# Nanobody variants against a bacterial DNA methyltransferase

The target is bacterial methylated-DNA--[protein]-cysteine S-methyltransferase.

Target sequence: MILKGTKFQLKVWKYLKSIPKGELRTYSQVAIAIKKPKAVRAVANAIGKNPYAPKIPCHRVIRSDGSLGGYSGKGGINTKRKLLKLEGILL

Starting nanobody, numbered sequentially rather than by an antibody scheme: QLQLVESGGGLVQAGGSMRLSCAASGSISGYRIGWHRQAPGKQRELVAAIAYGSTDYDDSVKGRFTISRDNTKNTVYLQMNSLKVEDTAVYYCARLNVGTHKTTRYWGQGTQVTVSS

The predicted pose of the binder on its target:
């Protein structure tokens, strides 16, 4: 798969691809993982612009309070909830 | 470690009402707390969840169940009305556990709800 995006977007999306099925991360945890711990808003924006959902699993990223946040893939937050349920993640 | 203790379960006739409580040993403010249930021979399923500014309900309980919380008592409630036999299950509450690298959940031990016809 050839990914097209900014250097920052690609860094975020590459990390997301590594999140195993059935696991969750928060937006802050993603920022820490890419060694940009203060860039949480930029990480959230990059995740929201993921055009490769669900192959790049942005649905596995949630807010630290457990709320789903957004999902820019087809079907919105309802699709995010469905994908998580299929992976055994009950929020 | 955070502890979650469910209470309020028991035997109730179909059409009746019951309120479950989930008491947390620490703060629930700012966290998503969910009620889940597991009927015999079935997988655990989400029933209702409450987070800052939102509530979510499974379609099977909409209009019948209401989730609420009291942050001063670190307690989440599930008001169950118009109970049906198919609501019979062990009910569990859960809160997220946000670590440095991964997010998991704290679970309670559960409370049995039995709805008789």
């Amino acid at each position: 798969m050839i990914l097209k995006g900014t250097k920052f977007q690609l860094k975020v999306w590459k990390y997301l691809k590594s999140i195993p099925k059935g696991e969750l991360r928060t937006y802050s945890q993603v920022a820490i993982a890419i060694k940009k711990p203060k860039a949480v808003r930029a990480v959230a924006n990059a995740i929201g612009k993921n055009p490769y959902a669900p192959k790049i699993p942005c649905h596995r990223v949630i807010r630290s309070d457990g709320s789903l946040g957004g999902y820019s893939g087809k079907g919105g937050i309802n699709t995010k909830r469905k994908l998580l349920k299929l992976e055994g993640i009950l929020l | 470690q955070l502890q979650l203790v469910e209470s309020g379960g028991g035997l109730v006739q179909a059409g009746g009402s019951m309120r479950l409580s989930c008491a947390a040993s620490g703060s629930i403010s700012g966290y998503r707390i969910g009620w889940h249930r597991q009927a015999p021979g079935k997988q655990r399923e989400l029933v209702a969840a409450i987070a800052y500014g939102s509530t979510d309900y499974d379609d099977s309980v909409k209009g019948r169940f209401t989730i609420s919380r009291d942050n001063t008592k670190n307690t989440v409630y599930l008001q169950m009305n118009s109970l049906k036999v198919e609501d019979t299950a062990v009910y569990y509450c859960a809160r997220l556990n946000v670590g440095t690298h991964k997010t998991t959940r704290y679970w309670g031990q559960g409370t049995q709800v039995t709805v008789s016809s």

Every structure and binding outcome here comes from computation rather than experiment.

## CDR1 and CDR2

With tyrosine 31 to phenylalanine and aspartate 56 to leucine in place, the nanobody is predicted to engage the target less well than the starting design. Tyr31 in CDR1 has no steady contact, and Asp56 in CDR2 only grazes target Arg81. The mutant cannot be placed reliably on the target, so its contacts offer no explanation.

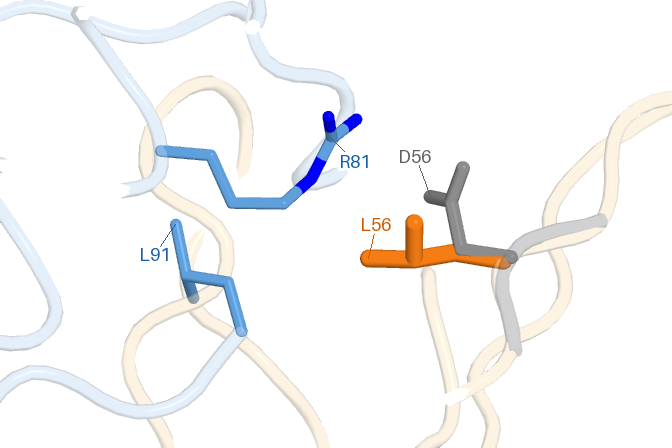
Aspartate 56 to leucine, overlaid on the earlier pose, with the old side chain gray, the new one orange, and target Arg81 and Leu91 blue. These views use one predicted model apiece and draw its polar contacts as dashes; the text counts only contacts that most of the models share.

Tyrosine 31 to phenylalanine alone makes little difference to predicted binding. Without its hydroxyl, the ring just brushes target Asp65. This points to Leu56 as the previous mutant's problem, perhaps because a hydrophobic side chain is a poor neighbor for target Arg81. The starting design remains the current lead.

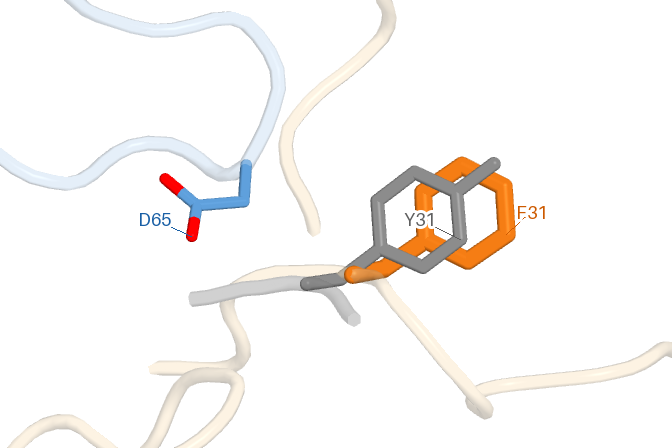
Tyrosine 31 to phenylalanine, beside target Asp65.

My read on alanine 51 to leucine is a large gain in predicted affinity. Alanine makes no lasting contact from this CDR2 position, whereas the longer leucine rests against target Asp65, plausibly filling a gap. Elsewhere, binder Leu96 gains contact with target Ile62, while binder Arg32 loses target Leu91. This mutant becomes the current lead.

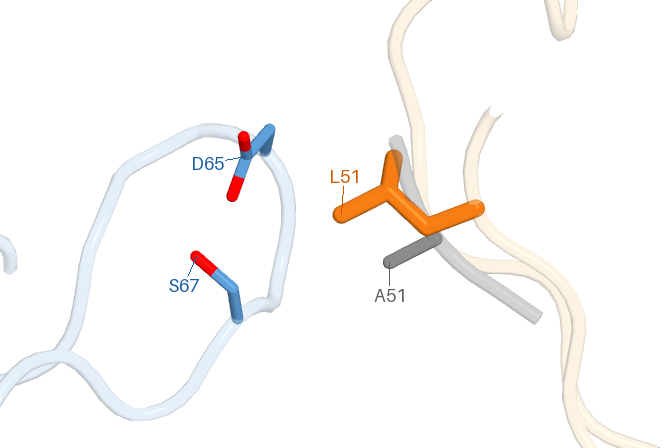
Alanine 51 to leucine, with target Asp65 and Ser67.

## CDR3 and its neighboring loops

For tyrosine 31 to arginine with glycine 99 to methionine, the predicted outcome is a large loss of affinity. In the current lead, Tyr31 lies against target Asp65, and the backbone of Gly99 in CDR3 hydrogen-bonds to target Gln29. No convincing complex emerges for the mutant, and either substitution could be responsible.

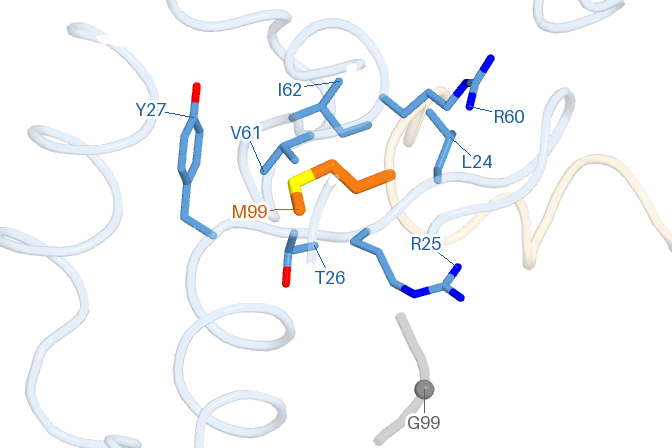
Glycine 99 to methionine, overlaid on the earlier pose, with target residues including Arg25, Tyr27 and Ile62.

My guess from the modelling is that aspartate 56 to glutamine with leucine 96 to isoleucine strengthens binding. Gln56 lightly touches target Arg81, where the lead's aspartate has no steady partner. In CDR3, Leu96 contacts target Ile62 and Gly66, while Ile96 lies along target Ser64, Asp65 and Gly66. Branching nearer the backbone may suit this loop, though the two effects cannot be separated. Both substitutions join the current lead.

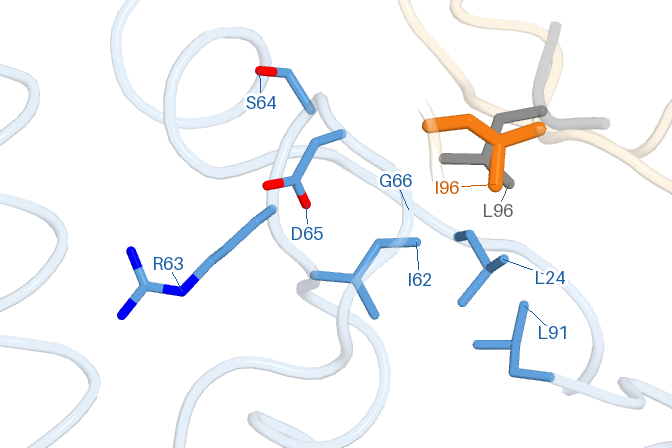
Leucine 96 to isoleucine, with the target loop from Ile62 to Gly66.

With tyrosine 31 to arginine and glycine 99 to valine, modelled binding is far weaker than the current lead's. The pair removes the ring that meets target Asp65 and adds a branched side chain where the backbone bonds to target Gln29. There is no dependable structure to show which matters more.

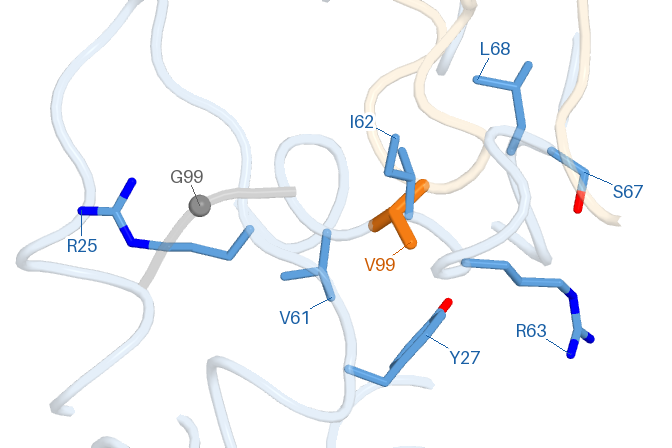
Glycine 99 to valine, overlaid on the earlier pose, with target residues including Tyr27, Val61 and Ile62.

Leucine 51 to valine with histidine 101 to valine is expected to impair binding severely. Leu51 sits against target Asp65, and the backbone of His101 in CDR3 bonds to target Arg25. Valine might fall short at the first site or strain the loop at the second, but the mutant's placement is too uncertain to tell.

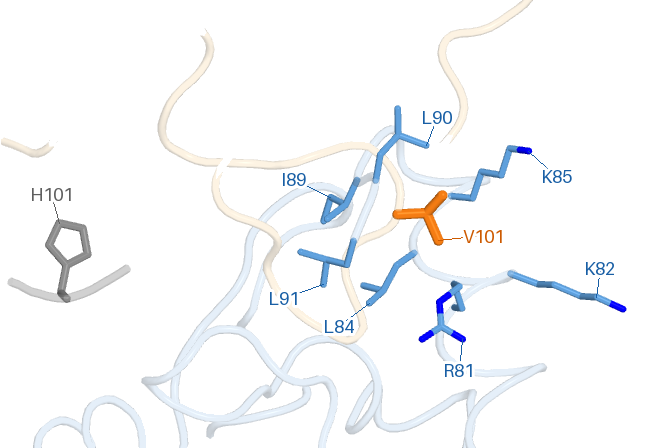
Histidine 101 to valine, overlaid on the earlier pose, with target residues including Arg81, Lys85 and Leu90.

Glycine 99 to alanine reads as a large loss in computed affinity. One added methyl group, at the residue whose backbone bonds to target Gln29, leaves no credible bound arrangement. The loop probably needs glycine's small size or its unusual backbone angles, which would also account for the methionine and valine mutants.

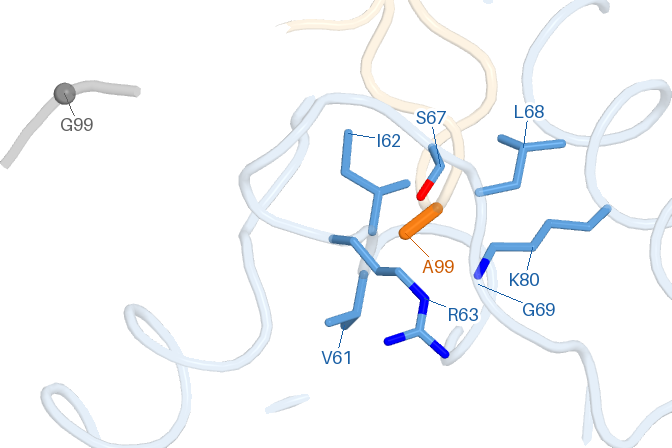
Glycine 99 to alanine, overlaid on the earlier pose, with target residues including Val61, Ile62 and Arg63.

For arginine 32 to lysine with threonine 103 to serine, the prediction is a steep drop in affinity. Arg32 in CDR1 pairs backbone to backbone with target Asp65 and leans on target Gly66. Thr103 in CDR3 pairs likewise with target Leu24, packs against it and hydrogen-bonds to target Gln29. Both swaps are chemically conservative, yet together they yield no trustworthy complex.

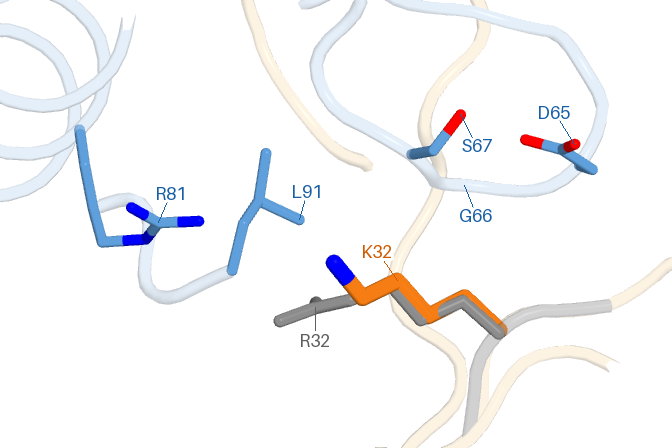
Arginine 32 to lysine, overlaid on the earlier pose, with target Asp65, Gly66, Ser67, Arg81 and Leu91.

## The target's C-terminal leucines and nearby loops

I expect glycine 30 to arginine with arginine 105 to leucine to strengthen binding. Position 30 in CDR1 only skims target Asp65 either way. In CDR3, Arg105 bonds to the backbone of target Leu90 and contacts target Leu91, whereas Leu105 nestles against both, a plausible hydrophobic match. Binder Tyr52 also gains a hydrogen bond to target Asp65, and binder Arg32 trades a like-charged neighbor, target Arg81, for contact with target Leu91. Neither substitution can take sole credit, and both enter the current lead.

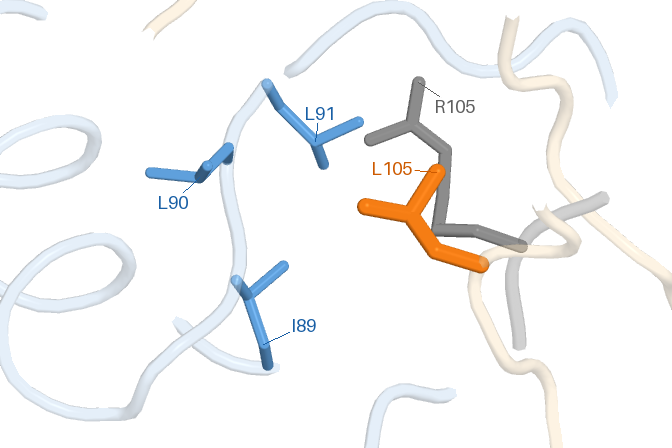
Arginine 105 to leucine, with target Ile89, Leu90 and Leu91.

With histidine 101 to alanine and leucine 105 to histidine, the target is predicted to be held less well than by the current lead. Ala101 keeps the backbone bond to target Arg25, so that bond does not require histidine. The more polar His105 merely brushes target Leu24, Ile89, Leu90 and Leu91, and binder Tyr52 loses its hydrogen bond. Looser packing is a likely cause, though it is not isolated.

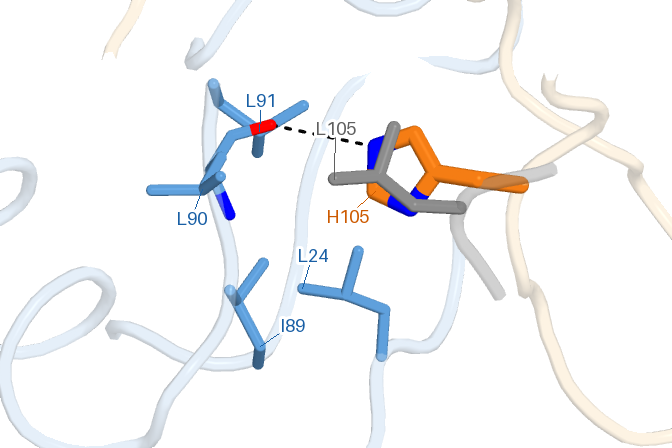
Leucine 105 to histidine, with target Leu24, Ile89, Leu90 and Leu91.

Tyrosine 31 to lysine with threonine 103 to leucine impairs modelled binding. Lys31 exchanges packing against target Asp65 for a hydrogen bond to the backbone of target Ser64. Leu103 keeps its hold on target Leu24 and reaches target Thr26 and Ile62, but has no hydroxyl for target Gln29. Binder Ile96 also loses target Ile62 and Ser64. The new contacts apparently do not repay those lost.

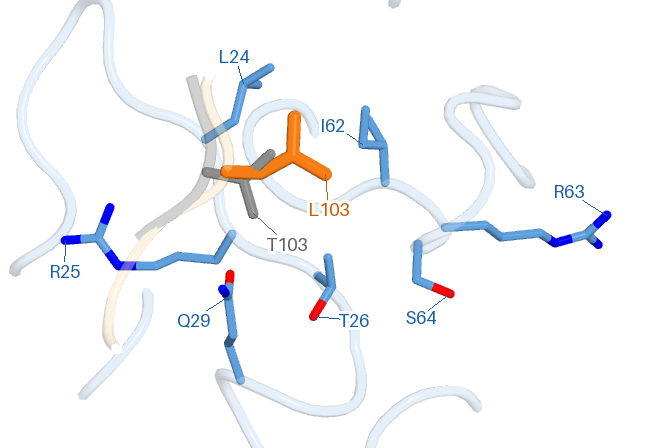
Threonine 103 to leucine, with target residues including Leu24, Thr26, Gln29 and Ile62.

## Around target Asp65 and Gly66

My read on leucine 51 to valine with glutamine 56 to tyrosine is a loss in predicted affinity. Val51 meets target Ser67 instead of Asp65, and Tyr56 presses against target Arg81, which glutamine only grazes. Meanwhile, binder Arg32 again sits near that positive charge, and binder Leu105 loses target Leu90. These knock-on changes may outweigh the new packing.

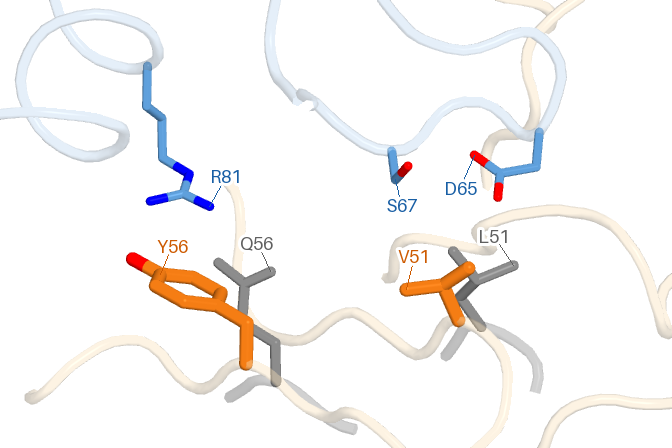
Leucine 51 to valine and glutamine 56 to tyrosine, with target Asp65, Ser67 and Arg81.

For arginine 32 to threonine with leucine 105 to valine, the computed outcome is much lower affinity. In the current lead, Arg32 spans target Asp65, Gly66 and Leu91, while Leu105 covers target Leu90 and Leu91. Shorter side chains may not reach as far, but there is no reliable model to confirm it.

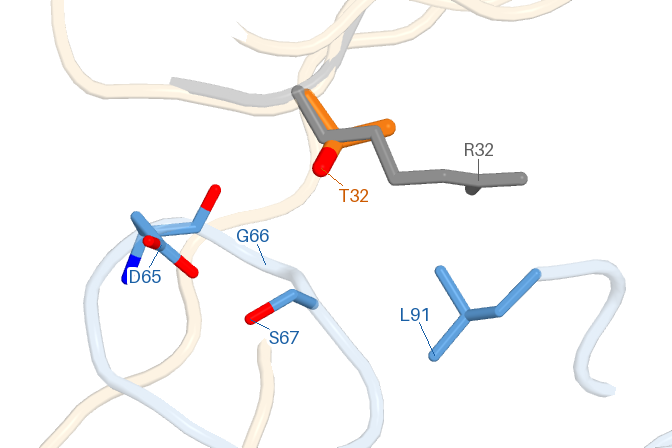
Arginine 32 to threonine, overlaid on the earlier pose, with target Asp65, Gly66, Ser67 and Leu91.

My expectation is that arginine 32 to alanine with lysine 102 to arginine greatly weakens binding. Lys102 in CDR3 forms a salt bridge with target Glu23, lies against target Arg25 and bonds through its backbone to target Gln29. Arginine preserves that charge, while alanine strips away most of the Arg32 side chain. The mutant finds no clear placement, leaving the blame unresolved.

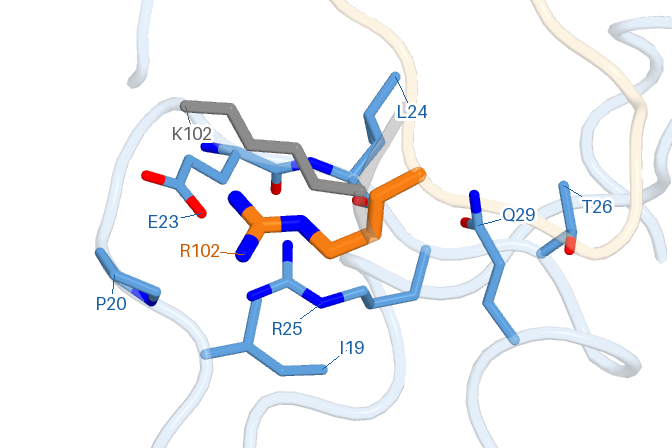
Lysine 102 to arginine, overlaid on the earlier pose, with target residues including Glu23, Arg25 and Gln29.

With arginine 32 to serine and leucine 105 to isoleucine, predicted binding falls far below the current lead's. Both original residues contact target Leu91, and the mutant's contacts cannot be assigned. Every mutant lacking Arg32 has fared this badly, which suggests that it matters, although each carries a second substitution.

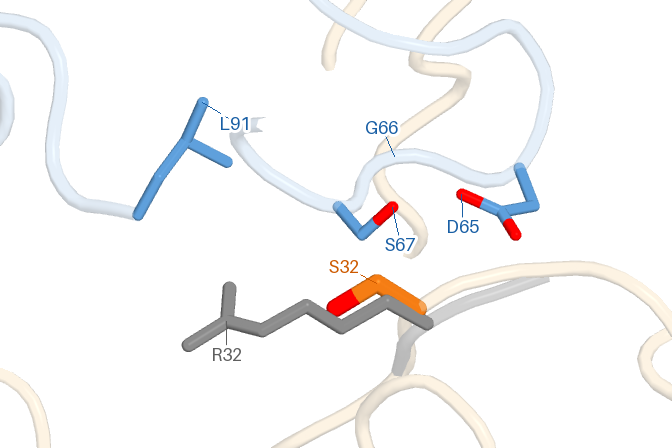
Arginine 32 to serine, overlaid on the earlier pose, with target Asp65, Gly66, Ser67 and Leu91.

Arginine 30 to glycine with isoleucine 96 to leucine sharply impairs predicted binding. Gly30 has no steady contact, and Leu96 only skims the surface where isoleucine fits against target Ile62, Ser64 and Gly66. Binder Tyr31 loses its packing against target Asp65, and binder Arg32 and Tyr52 lose their hydrogen bonds to it. Earlier leads carry both restored residues, so their effect may depend on the surrounding sequence.

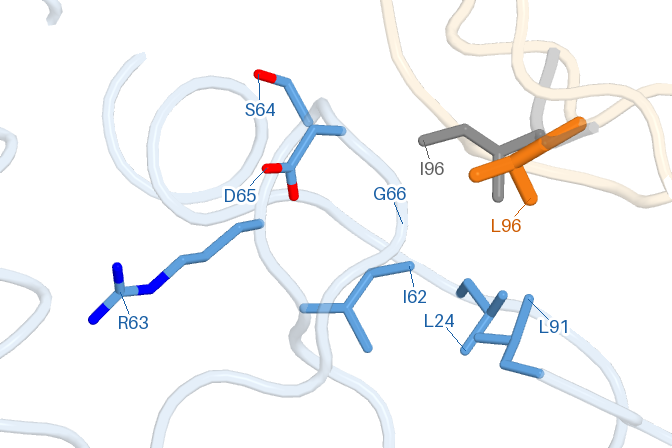
Isoleucine 96 to leucine, with target Leu24, Leu91 and the loop from Ile62 to Gly66.

## The whole interface

The best design carries Arg30, Leu51, Gln56, Ile96 and Leu105. It has a confidently modelled interface and is predicted to bind far better than the start.

Final sequence: QLQLVESGGGLVQAGGSMRLSCAASGSISRYRIGWHRQAPGKQRELVAAILYGSTQYDDSVKGRFTISRDNTKNTVYLQMNSLKVEDTAVYYCARINVGTHKTTLYWGQGTQVTVSS

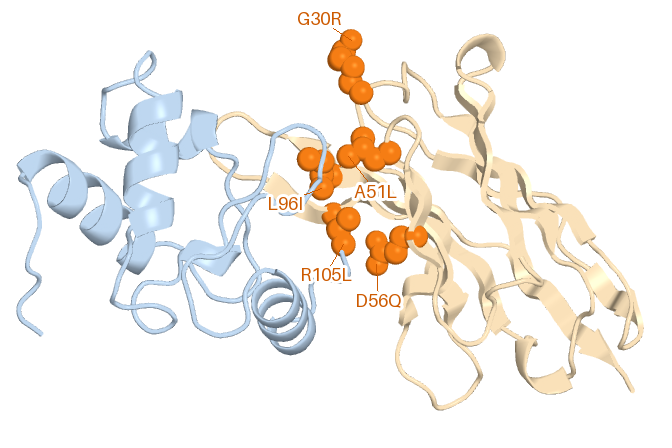
The final complex, with the target pale blue, the binder pale orange and side chains that differ from the start as orange spheres.

Around the target loop from Ile62 to Gly66, the predictions favor close packing backed by hydrogen bonds. The binder supplies an aromatic ring at 31, arginine at 32, leucine at 51, tyrosine at 52 and isoleucine at 96. Of these, only Leu51 shows a gain as a lone substitution.

Along target Glu23 to Gln29, they favor a CDR3 that bonds through its backbone, with glycine at 99, lysine at 102 for the salt bridge, and threonine at 103. Against target Leu90 and Leu91, they favor hydrophobic leucine at binder position 105, with framework His36, Arg44 and Trp107 also covering target Leu90.

The clearest thing to avoid is adding a side chain at binder position 99. On the less certain evidence of paired substitutions, the predictions also discourage replacing Arg32, shortening Leu51, and placing leucine at 56 or histidine at 105.